Scientist: The target is the addiction module toxin RelE from Coriobacteriales: MHSCAVVYSPLALQDLDDIWDYIAVEQDNPAAAERIAEGILARIDLLSSFPESGTPLSSIYPLRSDYRFVVCGNYLAFYRFHQKVYIDRVLHRKRDYLQILLAK

The starting binder is a nanobody: EVQLVESGGGLVQAGGSLRLFCAASGFTLNNGRIAWLRQAPGKRREWVALIGHGDSTKYADSVKDRFTISRDNAKNTVSLQMNSLKPEDTAIYFCARVWGSRALLWGQGTQVTVSS

Predicted structure:
Amino acid sequence: MHSCAVVYSPLALQDLDDIWDYIAVEQDNPAAAERIAEGILARIDLLSSFPESGTPLSSIYPLRSDYRFVVCGNYLAFYRFHQKVYIDRVLHRKRDYLQILLAK
Amino acid sequence: EVQLVESGGGLVQAGGSLRLFCAASGFTLNNGRIAWLRQAPGKRREWVALIGHGDSTKYADSVKDRFTISRDNAKNTVSLQMNSLKPEDTAIYFCARVWGSRALLWGQGTQVTVSS
């Protein structure tokens, strides 16, 4: 049994930067930013060993999709698994993430 | 695809200077923290320099006052100016995109060799 590579999309990298900037810079709370970032990364790291452990989006919504997601505190990490784990977006759970995902 | 590609490595005499470049493609460096690390033969990879939000910078003690990290967002690059080079600076130099405490993306490295 092998661990899978985890690869971040350009938009996922931007999502992560936006999360950091909001907490560390706009809210002036770098300690919280570090704690939240560590939590997000720790949950995503589990996908390297358990790539199918996330919830299939199609199990919740009537749509054709190979997206899965995992819950990272107040954020959802949306990914696909095709030999590697492709992190496509990391979005706040209260955002309209279906519109965001489908627009892409 | 997202990529980091290092360039500018080479052979230089002790006391000389080199400028390394880290070019990002597929994503914007604007908010990202970029680090330079190096690995000498038979040694562990060590942190060298970091540039973060607002172009804040941090340096390892061994390179402080000799190395300067800077960012050019118009070219989507980060550079490392290395002055007063010593033989112990000989290493493969890597740039990395950092988020939180982790490197999420690595370049392939560029060799720097400092001869006495």
């Amino acid at each position: 049994m092998h661990s899978c590579a985890v690869v971040y999309s350009p938009l996922a990298l931007q999502d992560l930067d936006d999360i950091w900037d909001y907490i560390a810079v706009e809210q002036d709370n770098p300690a919280a930013a570090e704690r939240i970032a560590e939590g997000i990364l720790a949950r995503i790291d589990l996908l390297s060993s358990f790539p199918e452990s996330g919830t299939p989006l199609s199990s919740i919504y009537p749509l054709r999709s190979d997206y899965r997601f995992v819950v990272c505190g107040n954020y959802l990490a949306f990914y696909r698994f095709h030999q590697k784990v492709y992190i496509d977006r990391v979005l706040h759970r209260k955002r309209d993430y279906l519109q965001i995902l489908l627009a892409k | 695809e997202v990529q980091l590609v290092e360039s500018g490595g080479g052979l230089v005499q002790a006391g000389g200077s080199l400028r390394l470049f880290c070019a990002a493609s597929g994503f914007t460096l604007n908010n990202g923290r970029i680090a330079w690390l190096r690995q000498a033969p038979g040694k562990r990879r060590e942190w060298v320099a970091l540039i973060g939000h607002g172009d804040s910078t941090k340096y390892a003690d061994s390179v402080k006052d000799r190395f300067t990290i800077s960012r050019d967002n118009a070219k989507n690059t980060v550079s490392l100016q290395m002055n007063s080079l010593k033989p112990e600076d000989t290493a493969i130099y890597f740039c990395a995109r950092v988020w939180g405490s982790r490197a999420l993306l690595w370049g392939q490295g560029t060799q720097v060799t400092v001869s006495s």

Where does it sit?

Colleague: On a mostly helical face, where target L13, L16, W20, A37, I40 and L41 form a hydrophobic patch, with acidic D17, D21, E34 and D45 nearby. The structures, and every verdict on binding, are computed rather than measured. Numbering runs sequentially along each chain, without an antibody scheme.

Scientist: The first round is A103V in CDR3, where alanine has no steady target contact. Is that a downgrade?

Colleague: No, it is predicted to be a lateral move, so alanine stays. Valine makes no steady contact either, which may explain the indifference, although binder N30 gains a hydrogen bond to target Q14.

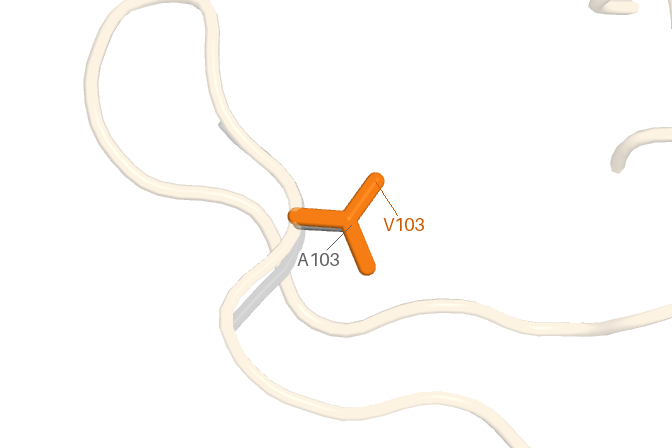
A103V, with no target residue near enough to draw; close-ups show old side chains in gray, new ones in orange and target residues in blue. Each close-up shows one of several predicted models, with close polar atoms joined by dashes; the text goes by what most predictions agree on, which may be fewer bonds.

Scientist: R97N replaces a CDR3 arginine that forms a salt bridge with target D17. Which way does predicted affinity move?

Colleague: Downward, so arginine stays. Asparagine only grazes target L13, and binder W99 loses contact with target W20. A short, neutral side chain probably cannot replace the charge pairing.

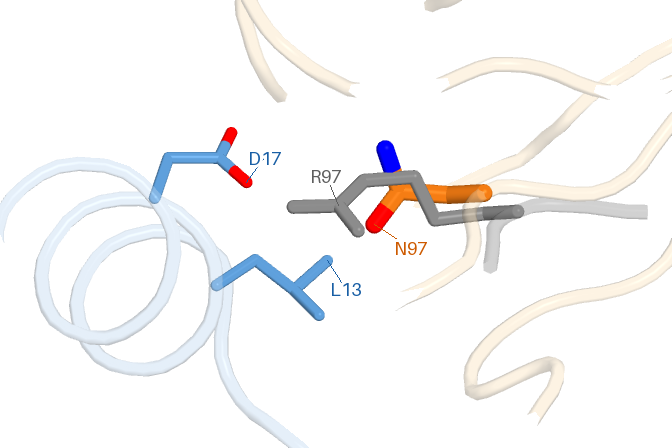
R97N with target L13 and D17.

Scientist: Binder L104, in CDR3, rests against target Y8. How would modelled binding shift with L104I?

Colleague: It would probably strengthen, making this the best design so far. Isoleucine also rests against target Y8, so the contacts don't explain the gain. Branching closer to the backbone may fit better here.

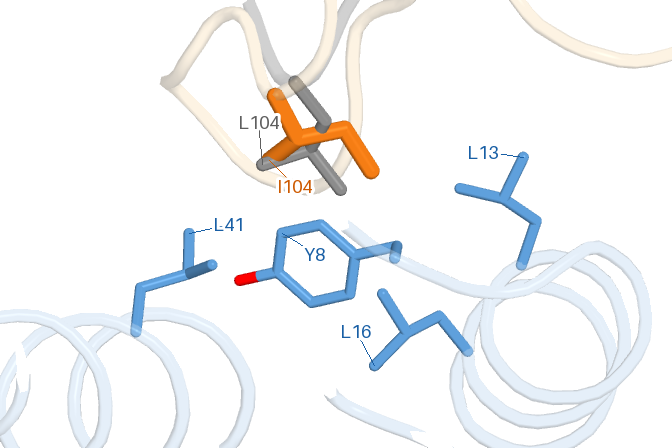
L104I with target Y8, L13, L16 and L41.

Scientist: In that design, CDR3's R102 forms salt bridges with target E38 and D45 and leans on L41. How would you classify R102Y?

Colleague: Detrimental, by prediction, so arginine stays. Tyrosine touches target E38 and L41 and hydrogen-bonds to E38. Binder S101 gains hydrogen bonds to target E34, and binder I104 reaches target L41. These apparently cannot repay the lost salt bridges.

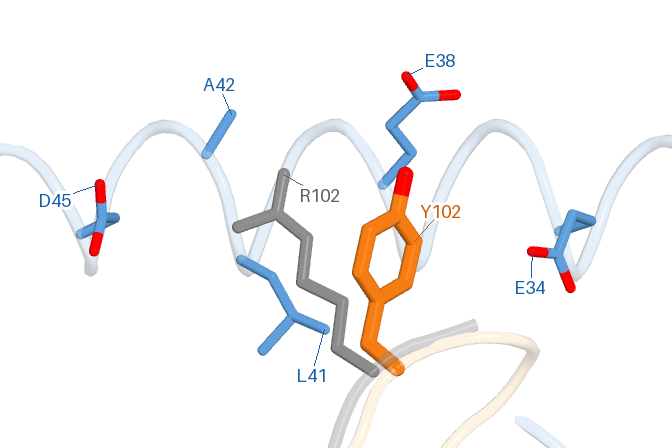
R102Y with target E34, E38, L41, A42 and D45.

Scientist: Next come R33N and I34V in CDR1, plus W99F in CDR3. Neither CDR1 residue currently has a steady contact. Binder W99 lies against target L16, I19, W20, A37, I40 and L41, and hydrogen-bonds to L16's backbone. Is this a downgrade?

Colleague: No, a predicted upgrade, and all three swaps carry forward. Phenylalanine keeps the hydrophobic contacts except target I19, while binder N33 brushes target D17 and W20. Binder H53 gains contact with target D21 and V25, and binder S101 a backbone hydrogen bond to target E34. Tryptophan's hydrogen bond seems dispensable, but no single swap can take the credit.

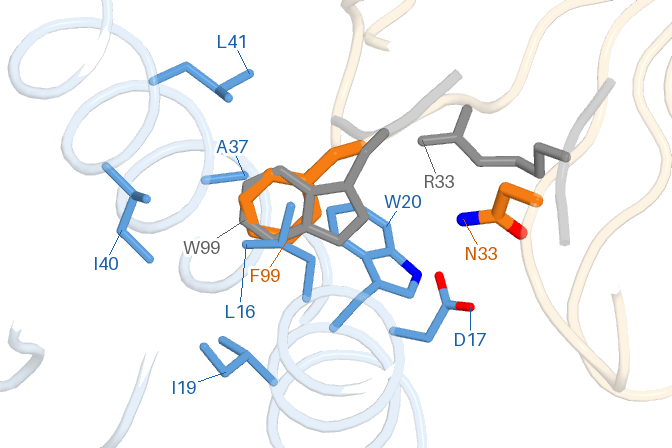
W99F and R33N with target L16, D17, I19, W20, A37, I40 and L41.

Scientist: Binder I104 now touches target Y8, L13 and L41. Where does I104M send predicted affinity?

Colleague: Sharply downward, so isoleucine stays. Methionine keeps target Y8 and L41 but loses L13, and binder R102 loses its hydrogen bond to target L41's backbone. A flexible, unbranched chain probably fills this space less snugly.

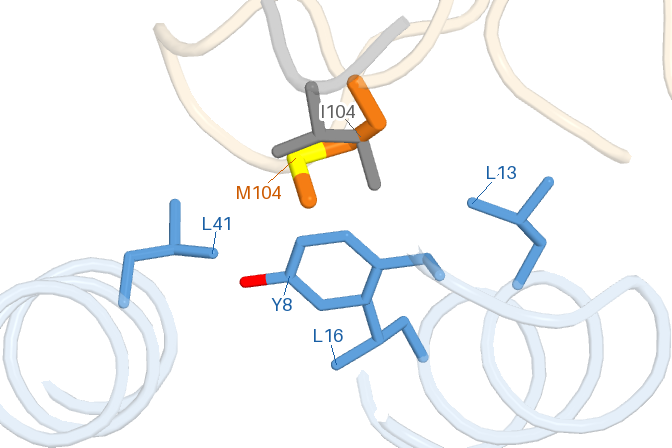
I104M with target Y8, L13, L16 and L41.

Scientist: In CDR1, G26 grazes target P10, and N33 grazes target D17 and W20. Binder F99 covers the hydrophobic patch. What would G26A, N33K and F99L do together?

Colleague: Binding is expected to weaken greatly, so none is kept. Alanine still grazes target P10, lysine finds no steady partner, and leucine loses target I40. Binder R102 again loses its bond to the target backbone. Poorer coverage of the patch is plausible, but the swaps cannot be separated.

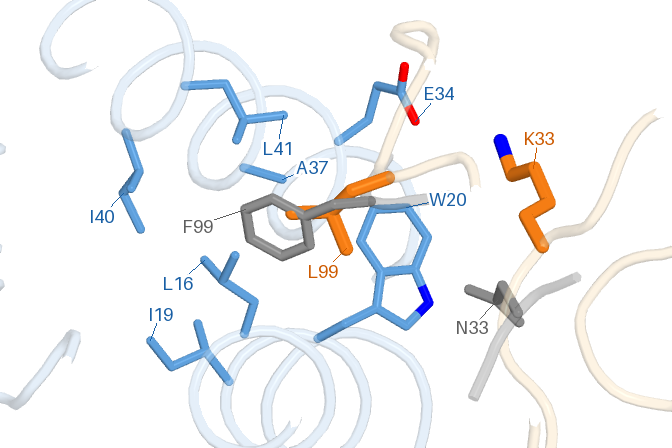
F99L and N33K with target residues including L16, W20, A37, I40 and L41.

Scientist: CDR1's G32 lightly touches target D17. Is G32L enhancing, neutral or detrimental?

Colleague: Strongly detrimental in the prediction, so glycine stays. The binder cannot be placed reliably, leaving no contacts to interpret. Leucine may crowd the interface, or the loop may need glycine's backbone freedom.

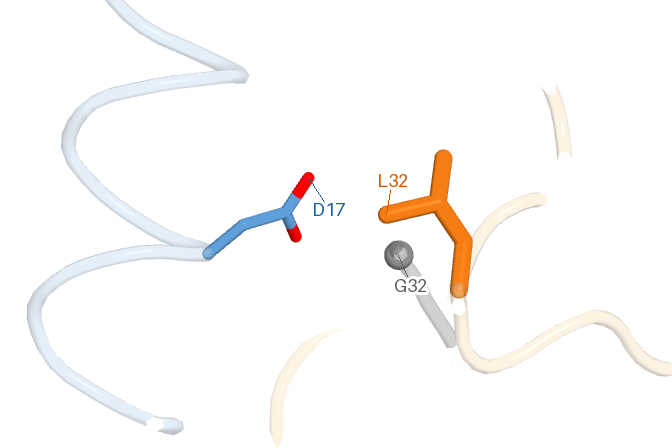
G32L with target D17.

Scientist: N33R returns arginine to CDR1, where asparagine brushes target D17 and W20. Should we count that as a downgrade?

Colleague: No, it is a computed upgrade and becomes the best design so far. Arginine lies against target W20, where its long, cationic side chain may suit the aromatic ring. This suggests the earlier triple swap owed its gain to I34V, W99F or both.

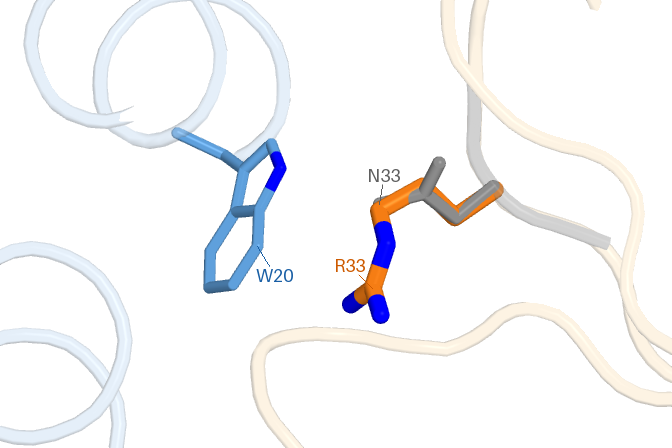
N33R with target W20.

Scientist: G26I replaces the binder glycine that skims target P10. In which direction does predicted affinity go?

Colleague: Neither, so glycine stays. Isoleucine also just skims target P10. Binder E1 gains contact with target V7 and a salt bridge to target K84, while binder I104 loses target L13. These changes may offset each other.

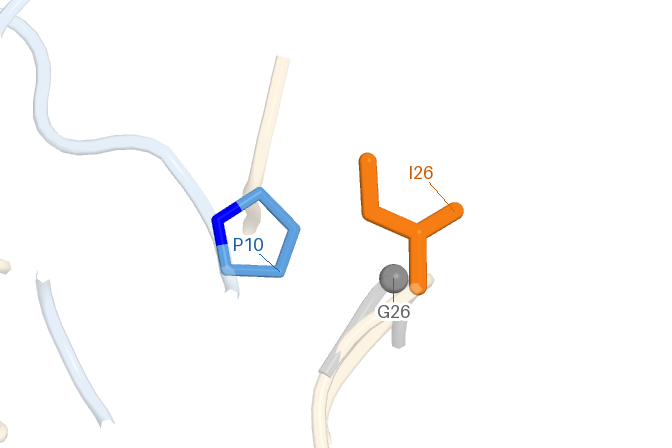
G26I with target P10.

Scientist: This round combines R33V, H53N and I104M. Binder R33 touches target W20; CDR2's H53 contacts target V25 and hydrogen-bonds to D21; binder I104 meets target Y8, L13 and L41. How would modelled binding respond?

Colleague: It would likely weaken greatly, and the swaps are dropped. No dependable placement emerges. I104M was already unfavorable alone and may contribute, but the other two cannot be judged individually.

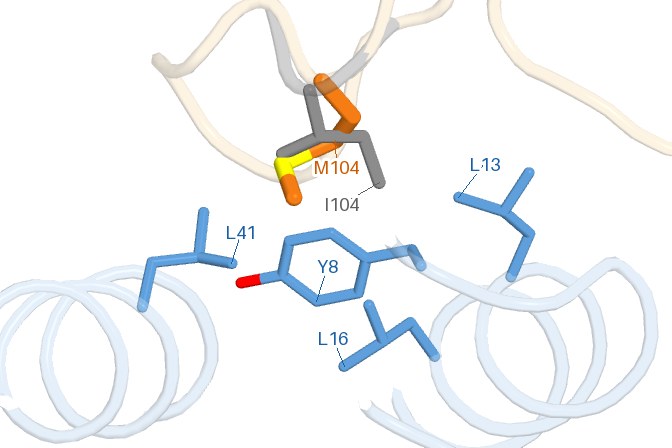
I104M with target Y8, L13, L16 and L41.

Scientist: How do you classify F27Y, R33V and G100N together? CDR1's F27 rests on target P10 and L13, binder R33 on target W20, and CDR3's G100 grazes target W20, E34 and A37.

Colleague: As highly detrimental to predicted binding, so none carries forward. The binder's position is again uncertain, so contacts offer no explanation. Both this round and the previous one include R33V, which makes it a suspect without isolating it.

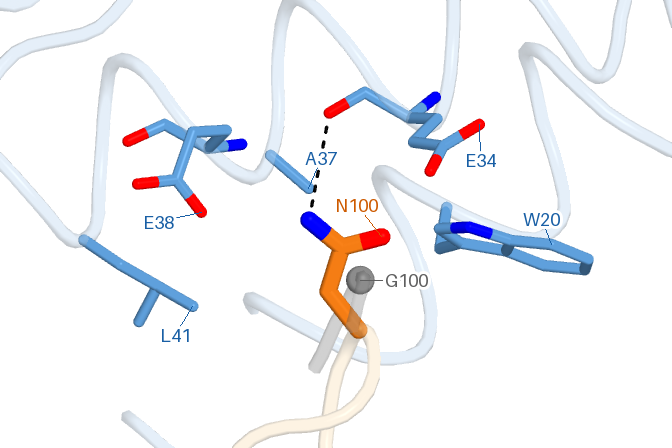
G100N with target W20, E34, A37, E38 and L41.

Scientist: I104L restores the binder's original leucine where isoleucine contacts target Y8, L13 and L41. Is it a step down from the best design so far?

Colleague: Yes, a predicted downgrade, so isoleucine stays. Leucine keeps target Y8 and L13 but misses L41, and binder V2 and F27 both lose target L13. Isoleucine is now favored in two backgrounds, suggesting that shape matters even at equal size.

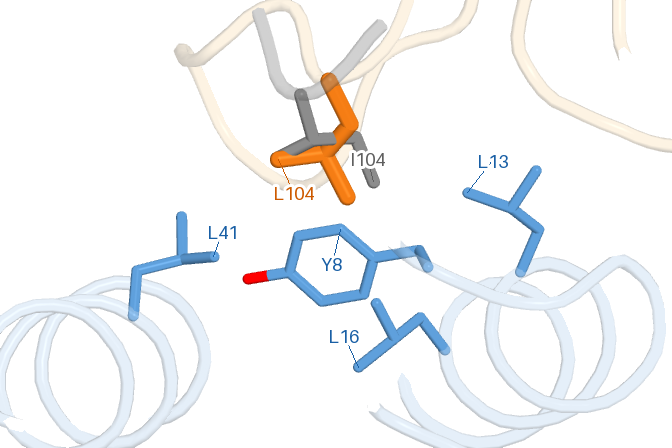
I104L with target Y8, L13, L16 and L41.

Scientist: R33D reverses the charge of the binder residue lying against target W20. Which way does computed affinity go?

Colleague: Steeply downward, so arginine stays. Aspartate has no steady contact, and the binder sits differently. Besides losing the ring contact, it may be repelled by target D17 and D21.

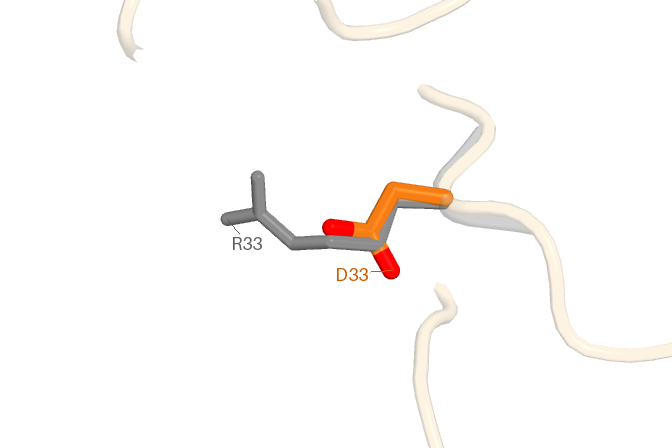
R33D, with the old binder overlaid on the new pose and no target residue near enough to draw.

Scientist: Binder F99 contacts target L16, W20, A37, I40 and L41. How would F99M change things?

Colleague: Predicted binding would weaken greatly, so phenylalanine stays. Methionine trades target I40 for I19, and binder R102 gains contact with target E38. Both aromatic residues tried here can reach target I40, whereas leucine and methionine miss it, so a broad, rigid ring probably fits best.

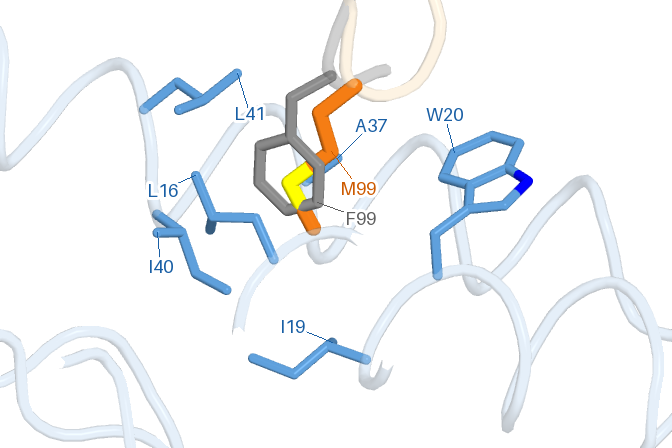
F99M with target L16, I19, W20, A37, I40 and L41.

Scientist: Take N30G, K58D and S101R. CDR1's N30 hydrogen-bonds to target Q14, CDR2's K58 has no steady contact, and CDR3's S101 hydrogen-bonds to target E34 through backbone and side chain. Enhancing, neutral or detrimental?

Colleague: Neutral, as modelled, and the best design so far stands. Glycine and aspartate make no steady contacts, while arginine rests against target E34. The lost hydrogen bonds may be worth little, since water competes for such partners, or the swaps may compensate for one another.

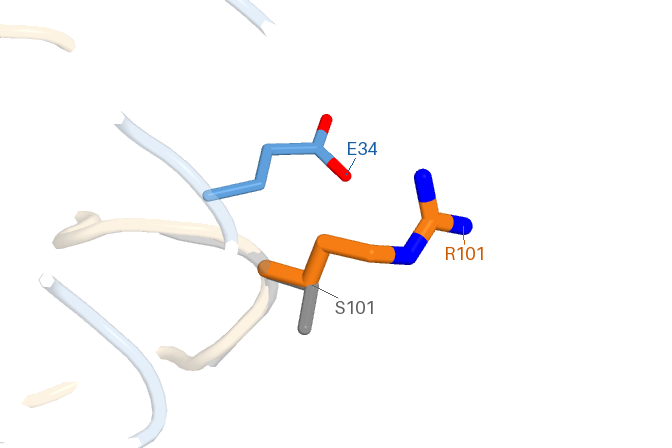
S101R with target E34.

Scientist: Now N30G comes with G100A and I104L. Binder N30 bonds to target Q14, binder G100 skims target W20, E34 and A37, and binder I104 touches target Y8, L13 and L41. A downgrade?

Colleague: Yes, a large one by prediction, so none is kept. Glycine loses the bond, alanine additionally brushes target E38, and leucine retains isoleucine's partners. Binder V2 loses target L13, binder F99 loses target I40, and binder S101 loses its backbone bond to target E34. Alanine's methyl may displace CDR3, adding to leucine's cost, but G100A is never tried alone.

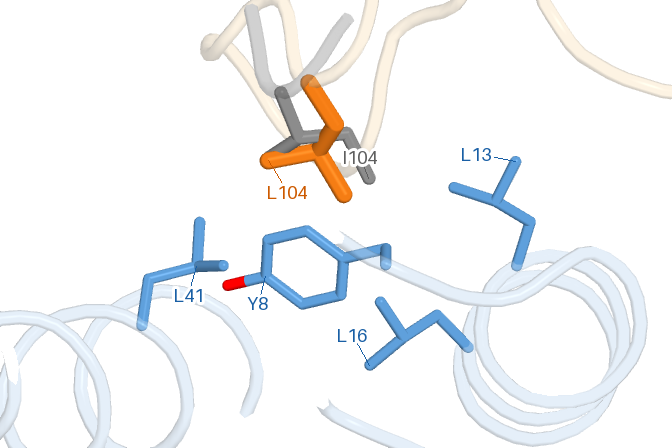
I104L with target Y8, L13, L16 and L41.

Scientist: R33L puts leucine where the binder's arginine meets target W20. Where does expected affinity head?

Colleague: Far downward, so arginine stays. Leucine makes no steady contact, and binder F99 also loses target W20. Hydrophobicity alone seems insufficient; arginine's reach and charge probably matter.

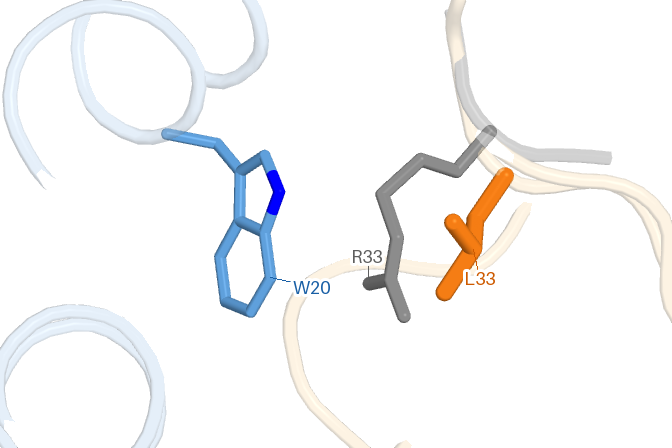
R33L with target W20.

Scientist: Which design is best overall?

Colleague: The one carrying I34V, W99F and L104I. It is predicted to bind far better than the start, with a confidently modelled interface: EVQLVESGGGLVQAGGSLRLFCAASGFTLNNGRVAWLRQAPGKRREWVALIGHGDSTKYADSVKDRFTISRDNAKNTVSLQMNSLKPEDTAIYFCARVFGSRAILWGQGTQVTVSS

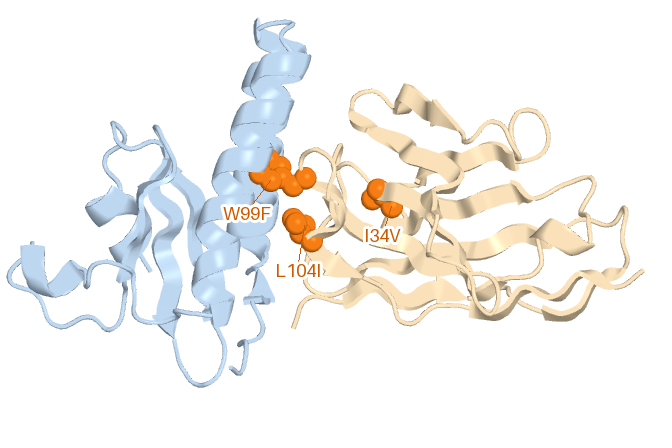
The final complex, with the target pale blue, the binder pale orange and side chains that differ from the start as orange spheres.

Scientist: What does this target want from a binder?

Colleague: The predictions favor a closely fitted hydrophobic center. That means an aromatic ring at binder 99, phenylalanine in the best design, over target L16, W20, A37, I40 and L41, and isoleucine at binder 104 against target Y8, L13 and L41. Around that center they favor arginines: binder R97 paired with target D17, R102 with target D45, and R33 against target W20.

They tolerate isoleucine at binder 26 and valine at 103, without benefit. They disfavor methionine at 99 or 104, leucine at 104, giving up the salt bridges, and shorter or acidic residues at 33. They also favor keeping glycine at binder 32 and, less certainly, at 100.